# Designing a minibinder against YuxK

A tryptophan sits just after an arginine on one helix of YuxK, putting a broad aromatic ring beside a positive charge. YuxK is a putative DCC family thiol-disulfide oxidoreductase from Actinomycetota, and the site around this tryptophan takes in more helical surface and a short loop.

The target sequence: MIAGRPLLVFDGDCAFCTTWARRGQRWLGLEHVEPWQFLDLDELGLTQDECEQAVQWVTDDGDHCAAEFAVIASLRHAGGVWAVLGSVMALPGIRQLAGVVYRLVAKYRHKLPGGTPACSLPRVDPD

The starting binder, 83 residues long: DPLLIIHAFLHPFFVPDLIDLIENPEEYDENDLKQSEFFARIEKELAKILYKKGKISEKEFKSFLKLFRIKMRVIRRIRRRRQ

Folding the sequences together gives this model.
Amino acid sequence: MIAGRPLLVFDGDCAFCTTWARRGQRWLGLEHVEPWQFLDLDELGLTQDECEQAVQWVTDDGDHCAAEFAVIASLRHAGGVWAVLGSVMALPGIRQLAGVVYRLVAKYRHKLPGGTPACSLPRVDPD
Amino acid sequence: DPLLIIHAFLHPFFVPDLIDLIENPEEYDENDLKQSEFFARIEKELAKILYKKGKISEKEFKSFLKLFRIKMRVIRRIRRRRQ
Repeated sequence: MIAGRPLLVFDGDCAFCTTWARRGQRWLGLEHVEPWQFLDLDELGLTQDECEQAVQWVTDDGDHCAAEFAVIASLRHAGGVWAVLGSVMALPGIRQLAGVVYRLVAKYRHKLPGGTPACSLPRVDPD
Repeated sequence: DPLLIIHAFLHPFFVPDLIDLIENPEEYDENDLKQSEFFARIEKELAKILYKKGKISEKEFKSFLKLFRIKMRVIRRIRRRRQ
């Protein structure tokens, strides 16, 4: 599938990740949010391992960033008060802390309550 | 202070989550509601600890408790409508 850009890529097999990706989509008004399981990763320049490790943000230019940087980029893209939050998170010191928080949440994500994983639903893979 | 830092990261999302619950209740299945409850309770416990340490004012703490009670009421209303 060719997804529109910019694109937020999450792990559809992770219930916690799916919940936050869909909430983030609603909160930020993101147009393109897809689980990596539905995407052609080679076309995006991503690997499965990268997507399983952290959320990814694919820019209009085709570059990508991960984890706290993807969160920052999505916030800046959303604009308004979200862009202010993203710019604060991008500041030296604060950005590194966001990375630590991201990694802690990611470590325990399978123990947290979450929504239905996107890829757990029955689906016929289109050509 | 690691607790103050954790609070600073979690606190800005409390009100957006509440607004989303109010405006888009149909988007929250039971697992989504449990997650909102879980983080709300964590933020409440952090606020209690920080208030006892003098890191947040009584006014800030009481304002948060009001928002906490509102969020929990909204979640209970959503669940009730689905029964």

All structures and binding changes here are computed by a structure prediction model, not measured. Each trial makes replacements in the binder and is compared with the baseline, the best design so far. The starting design has no reliably predicted position on the target.

1. What do D20->G, E27->D and F38->V do together? They are disfavored by the calculation. The replacements fall in the binder's first helix, the following loop and the second helix, respectively. Neither design docks convincingly, so the comparison is uncertain and no contact can explain it.

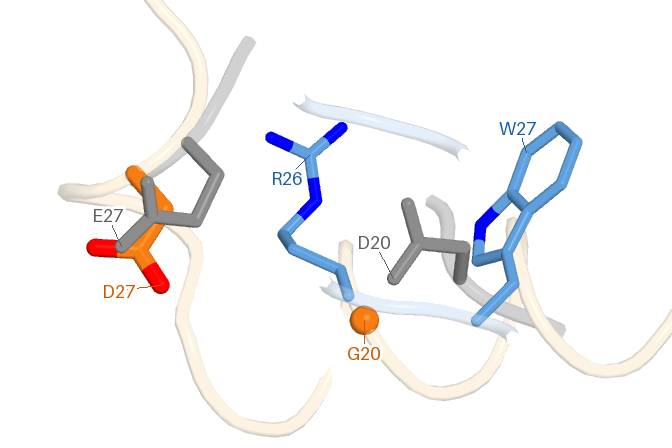
D20->G and E27->D near target R26 and W27, with old side chains gray, new ones orange and target residues blue. Only one of the repeated predictions is pictured each time, with dashes for its possible hydrogen bonds; the text follows the consensus of the predictions, so the two can differ.

2. How does F13->H fare in the first helix? It is predicted to bind worse. Histidine is smaller and more polar than phenylalanine, but the binder's placement remains unsettled, so this says little about what the position needs.

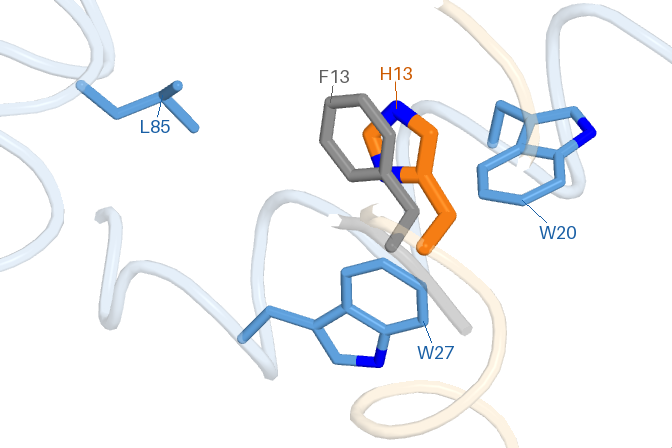
F13->H with target W20, W27 and L85.

3. What about Y28->E in the loop, with N31->F and Q35->M in the second helix? The set is predicted to impair binding. It adds a negative charge and two hydrophobic side chains, again without a trustworthy docking arrangement to interpret. The starting design is still the baseline.

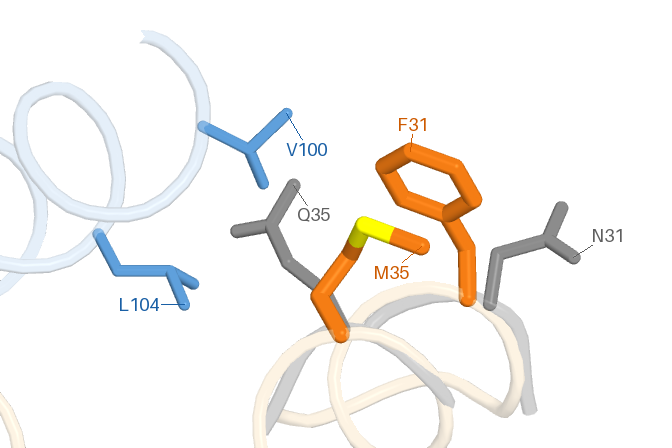
Q35->M and N31->F near target V100 and L104, with the old binder laid onto the new pose.

4. What happens with P16->A in the first helix? It is predicted to boost binding greatly, and becomes the baseline. The binder now has a well-defined position, with its A16 against target W27 and W82. Proline lacks the backbone NH that a helix uses for hydrogen bonding, whereas alanine forms helices readily. The gain plausibly comes from a more regular helix that can lie along the tryptophans.

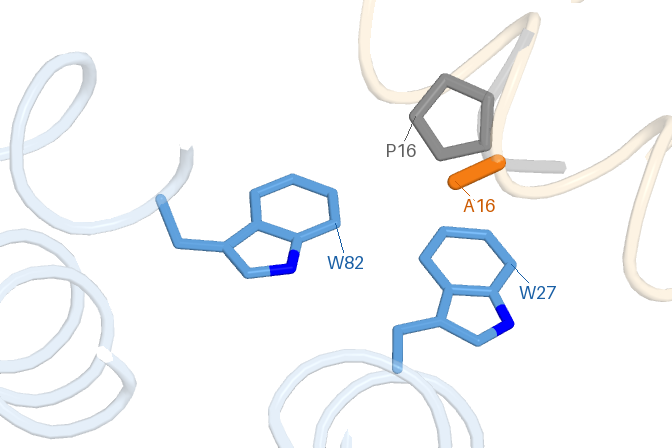
P16->A with target W27 and W82.

5. How does the design respond to D17->I, Y28->D and F39->W? It is predicted to bind far more weakly. Binder position 17 gives up its salt bridge to target R23 and its contact with W27, resting against W20 and R23 instead. Binder W39 keeps target F16 but loses W20. The whole binder shifts, and although its D28 and D20 form new salt bridges to R23, the first helix loses contacts with target L85 and L97. The new charge pairs apparently cannot make up for the disturbed fit.

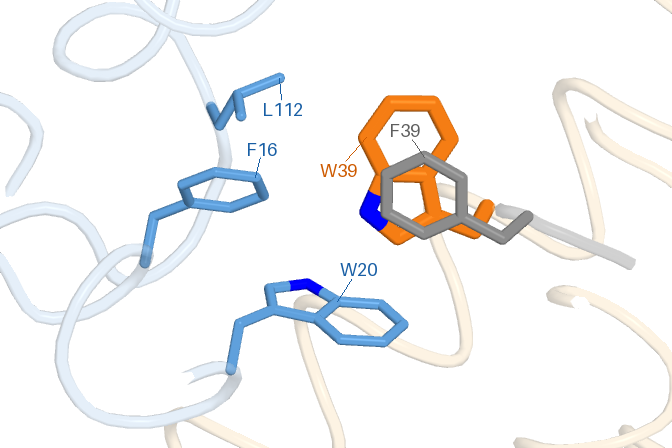
F39->W with target F16, W20 and L112.

6. What comes of F13->W, N31->T and F39->W? Together they are predicted to diminish binding. Binder F13 lies against target W27, W82 and L85, while W13 touches W20 and W27. Binder position 31 still meets target G114, and W39 adds V105 to its contacts with F16 and W20. Binder Q35 loses its hydrogen bond to the G114 backbone. Two larger rings may be awkward to accommodate, though neither is tested alone.

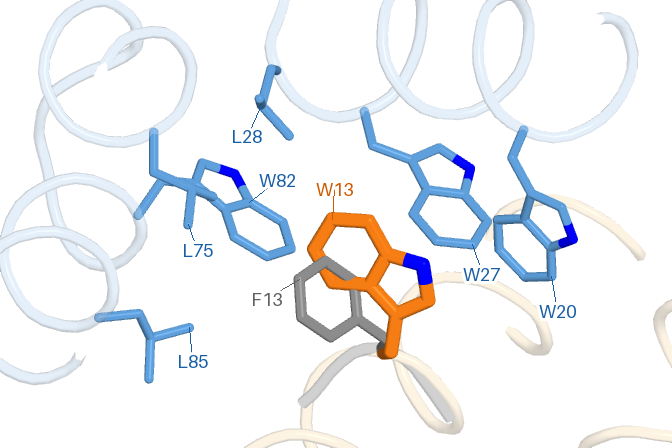
F13->W with target W20, W27, L28, L75, W82 and L85.

7. Where do K34->E and Q35->Y take the second helix? The pair is predicted to bind worse. Binder K34 rests on target G114, whereas E34 only grazes that loop. Binder Y35 hydrogen-bonds to the backbone of target F16, P113 and G114, but lacks the glutamine's bond to W20. Either loss could matter, and extra backbone bonds do not guarantee a better prediction.

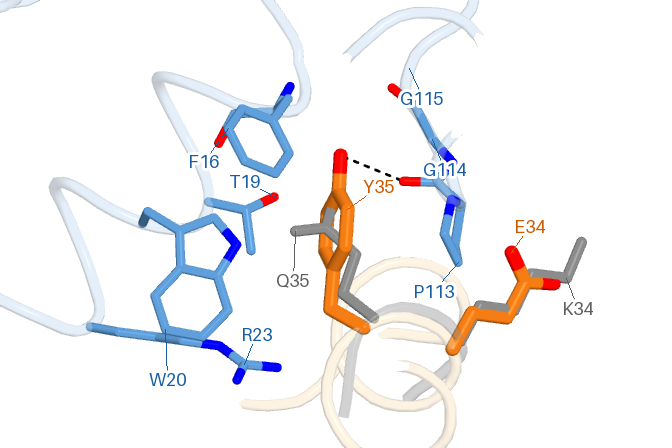
Q35->Y and K34->E with target F16, T19, W20, R23 and P113 to G115.

8. What is the effect of I5->L, E27->R and Q35->S? Predicted binding is about the same, and the baseline stays. Binder L5 reaches target I94 as well as L97. Binder R27 replaces a salt bridge to target R26 with two neighboring positive charges. The small S35 leaves target F16, T19, W20 and G114, contacting only P113. The lost contacts may be dispensable or offset by the leucine; the structures do not settle which.

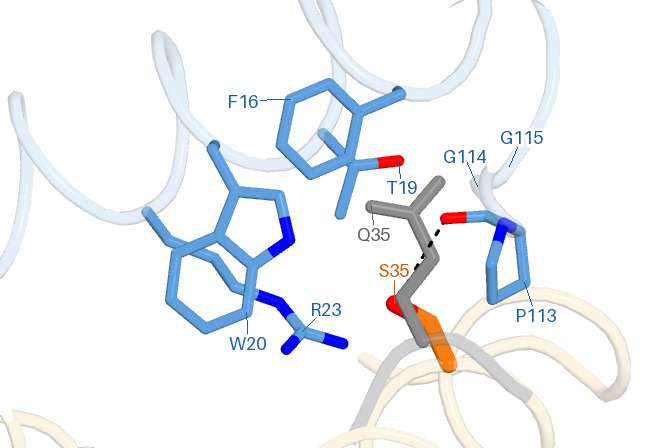
Q35->S with target F16, T19, W20, R23 and P113 to G115.

9. How do F13->M and Y28->W compare with the baseline? They are strongly disfavored by the calculation. Binder M13 touches target W20 and W27, letting go of W82 and L85, while W28 lies against R23 as the tyrosine does. Binder E27 also loses its salt bridge to target R26, and Q35 its packing against G114. These changes do not clearly account for so large a drop.

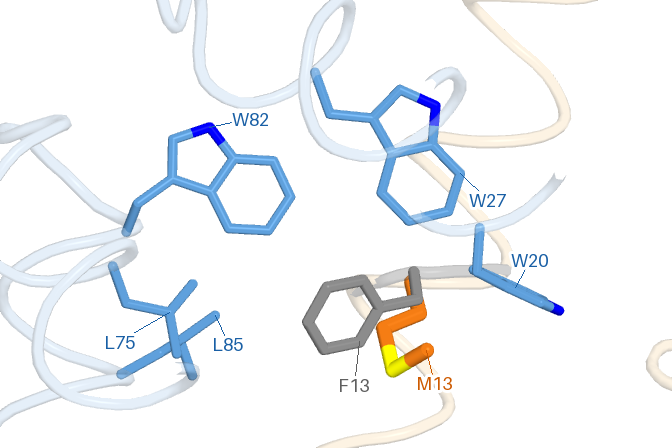
F13->M with target W20, W27, L75, W82 and L85.

10. What follows from P12->F and Q35->I? The design is predicted to bind more tightly, and both replacements enter the baseline. Binder P12 touches only target L85, but F12 spreads across V81, W82 and L85, while binder A16 loses contact with W82. Binder I35 trades the glutamine's hydrogen bonds for packing against target F16, T19, W20 and P113. Both new side chains suit these largely nonpolar surroundings, and removing another proline may help the helix, but the credit cannot be divided.

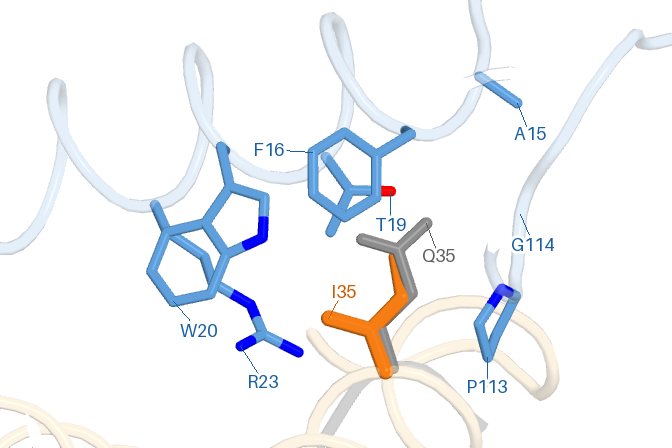
Q35->I with target A15, F16, T19, W20, R23, P113 and G114.

11. What do E27->L and N31->D change? Predicted binding is essentially unchanged, so neither is kept. Binder L27 still leans on target R26 without the salt bridge, and D31 meets G114 as the asparagine does. Together with trial 8, this suggests that binder position 27 need not be acidic.

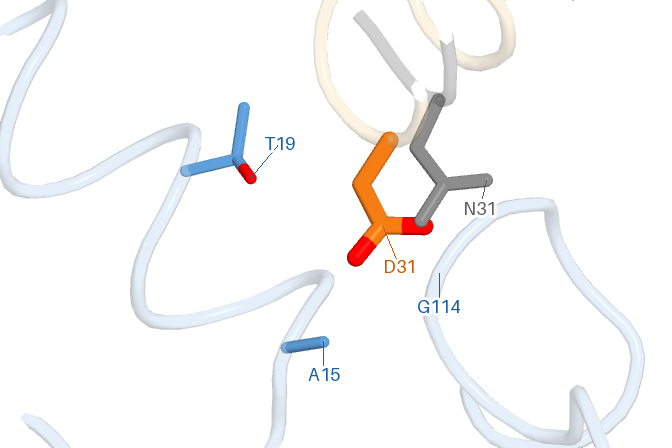
N31->D with target A15, T19 and G114.

12. How does D32->E fare on its own? It is predicted to impair binding. Both versions of this second-helix residue form a salt bridge to target R23 and hydrogen-bond to it through their own backbone. Glutamate also presses against target T19. With the charge unchanged, the likely difficulty is fitting one more methylene group into this spot.

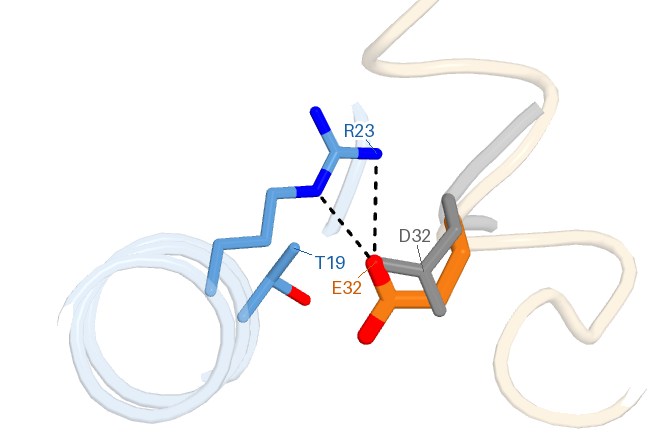
D32->E with target T19 and R23.

13. What happens with F13->V, A16->Q and E60->L? The combination is predicted to improve binding and becomes the baseline. Binder V13 exchanges target L85 for W20 and keeps W27, while Q16 spans W27 and W82. Binder position 60, in the third helix, has no consistent target contact either way. Elsewhere, binder Y28 gains contact with target R23, and D32 a hydrogen bond to T19. Tryptophan and methionine at position 13 touch the same two rings in disfavored designs, so those contacts alone explain little. Valine's compactness or glutamine's reach may be what helps.

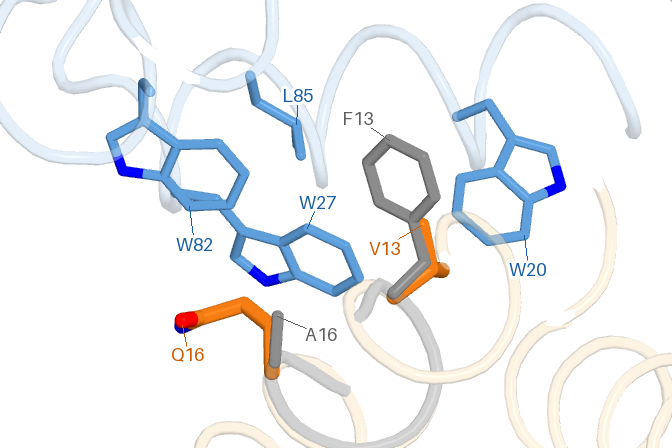
F13->V and A16->Q with target W20, W27, W82 and L85.

14. What about F12->Q and D17->E? They are predicted to diminish binding. Binder Q12 holds only target L85, losing V81 and W82, whereas E17 preserves the salt bridge to R23 and the contact with W27. Binder F9 also loses target I94, and D32 its bond to T19. Reduced hydrophobic coverage at position 12 is a plausible cause, though the longer acid could contribute.

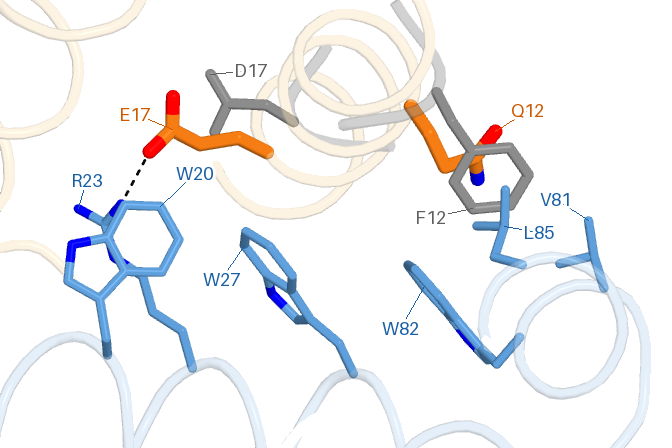
D17->E and F12->Q with target W20, R23, W27, V81, W82 and L85.

15. How do P2->V, Q16->Y and D32->L work out? The design is predicted to bind much worse. Binder V2 scarcely reaches target L97, which the proline rests on, and Y16 touches the same tryptophans as the glutamine. Binder L32 sits against target T19 and R23 but loses all the aspartate's polar bonds to them. The first helix also sheds contacts with target V101, W20 and W27. Lost hydrogen bonding and a bulky tyrosine could both play a part.

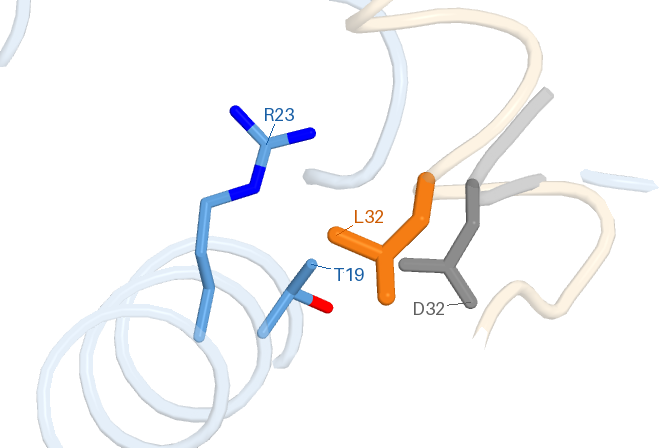
D32->L with target T19 and R23.

16. What does D32->N do alone? Predicted binding holds about level, and the baseline stays. Binder N32 keeps its backbone bond to target R23 and replaces the salt bridge with a hydrogen bond. It touches T19 without bonding to it, and binder Y28 loses contact with R23. Since asparagine is tolerated and glutamate is not, a short polar side chain seems to matter more here than charge.

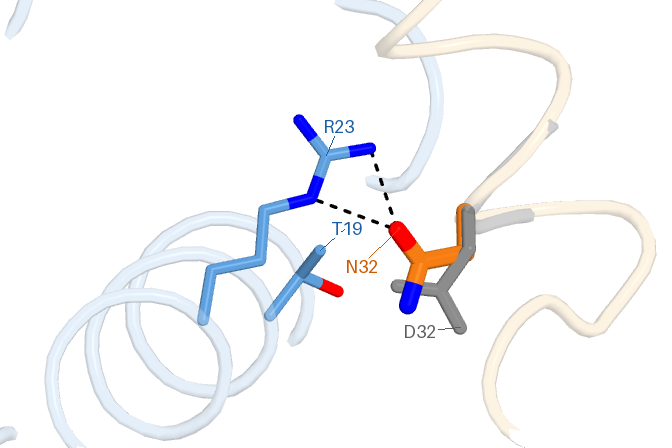
D32->N with target T19 and R23.

The best design overall comes from trial 13, carrying P12->F, F13->V, P16->Q (by way of alanine), Q35->I and E60->L. It has a confidently modelled interface and is predicted to bind far better than the start.

Its sequence: DPLLIIHAFLHFVFVQDLIDLIENPEEYDENDLKISEFFARIEKELAKILYKKGKISEKLFKSFLKLFRIKMRVIRRIRRRRQ

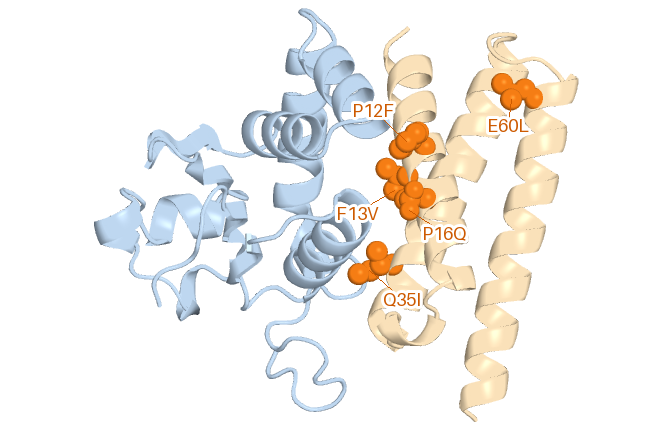
The whole final complex, with the target pale blue, the binder pale orange and side chains that differ from the start as orange spheres.

So what does this target want? The predictions favor a first helix with a hydrophobic face: binder P2, I5, I6 and F9 cover target L85, M89, I94, L97 and V101, and an aromatic F12 covers V81, W82 and L85. Against the target's tryptophans, they favor a compact valine at binder position 13 together with glutamine at 16, where alanine also far outperforms proline.

The target's arginines are met by polar partners. Binder D17 pairs with R23 and D20 with R26, position 32 does best with a short aspartate or asparagine, and position 27 appears permissive. On the second helix, nonpolar I35, F38 and F39 together cover target F16, W20, L112 and P113.

The clearest things to avoid, each tested alone, are proline at binder position 16 and glutamate at 32. More tentatively, since these come with other replacements, the predictions disfavor glutamine at 12, tryptophan or methionine at 13, tyrosine at 16 or 35, tryptophan at 39, and hydrophobic side chains in place of the aspartates at 17 and 32.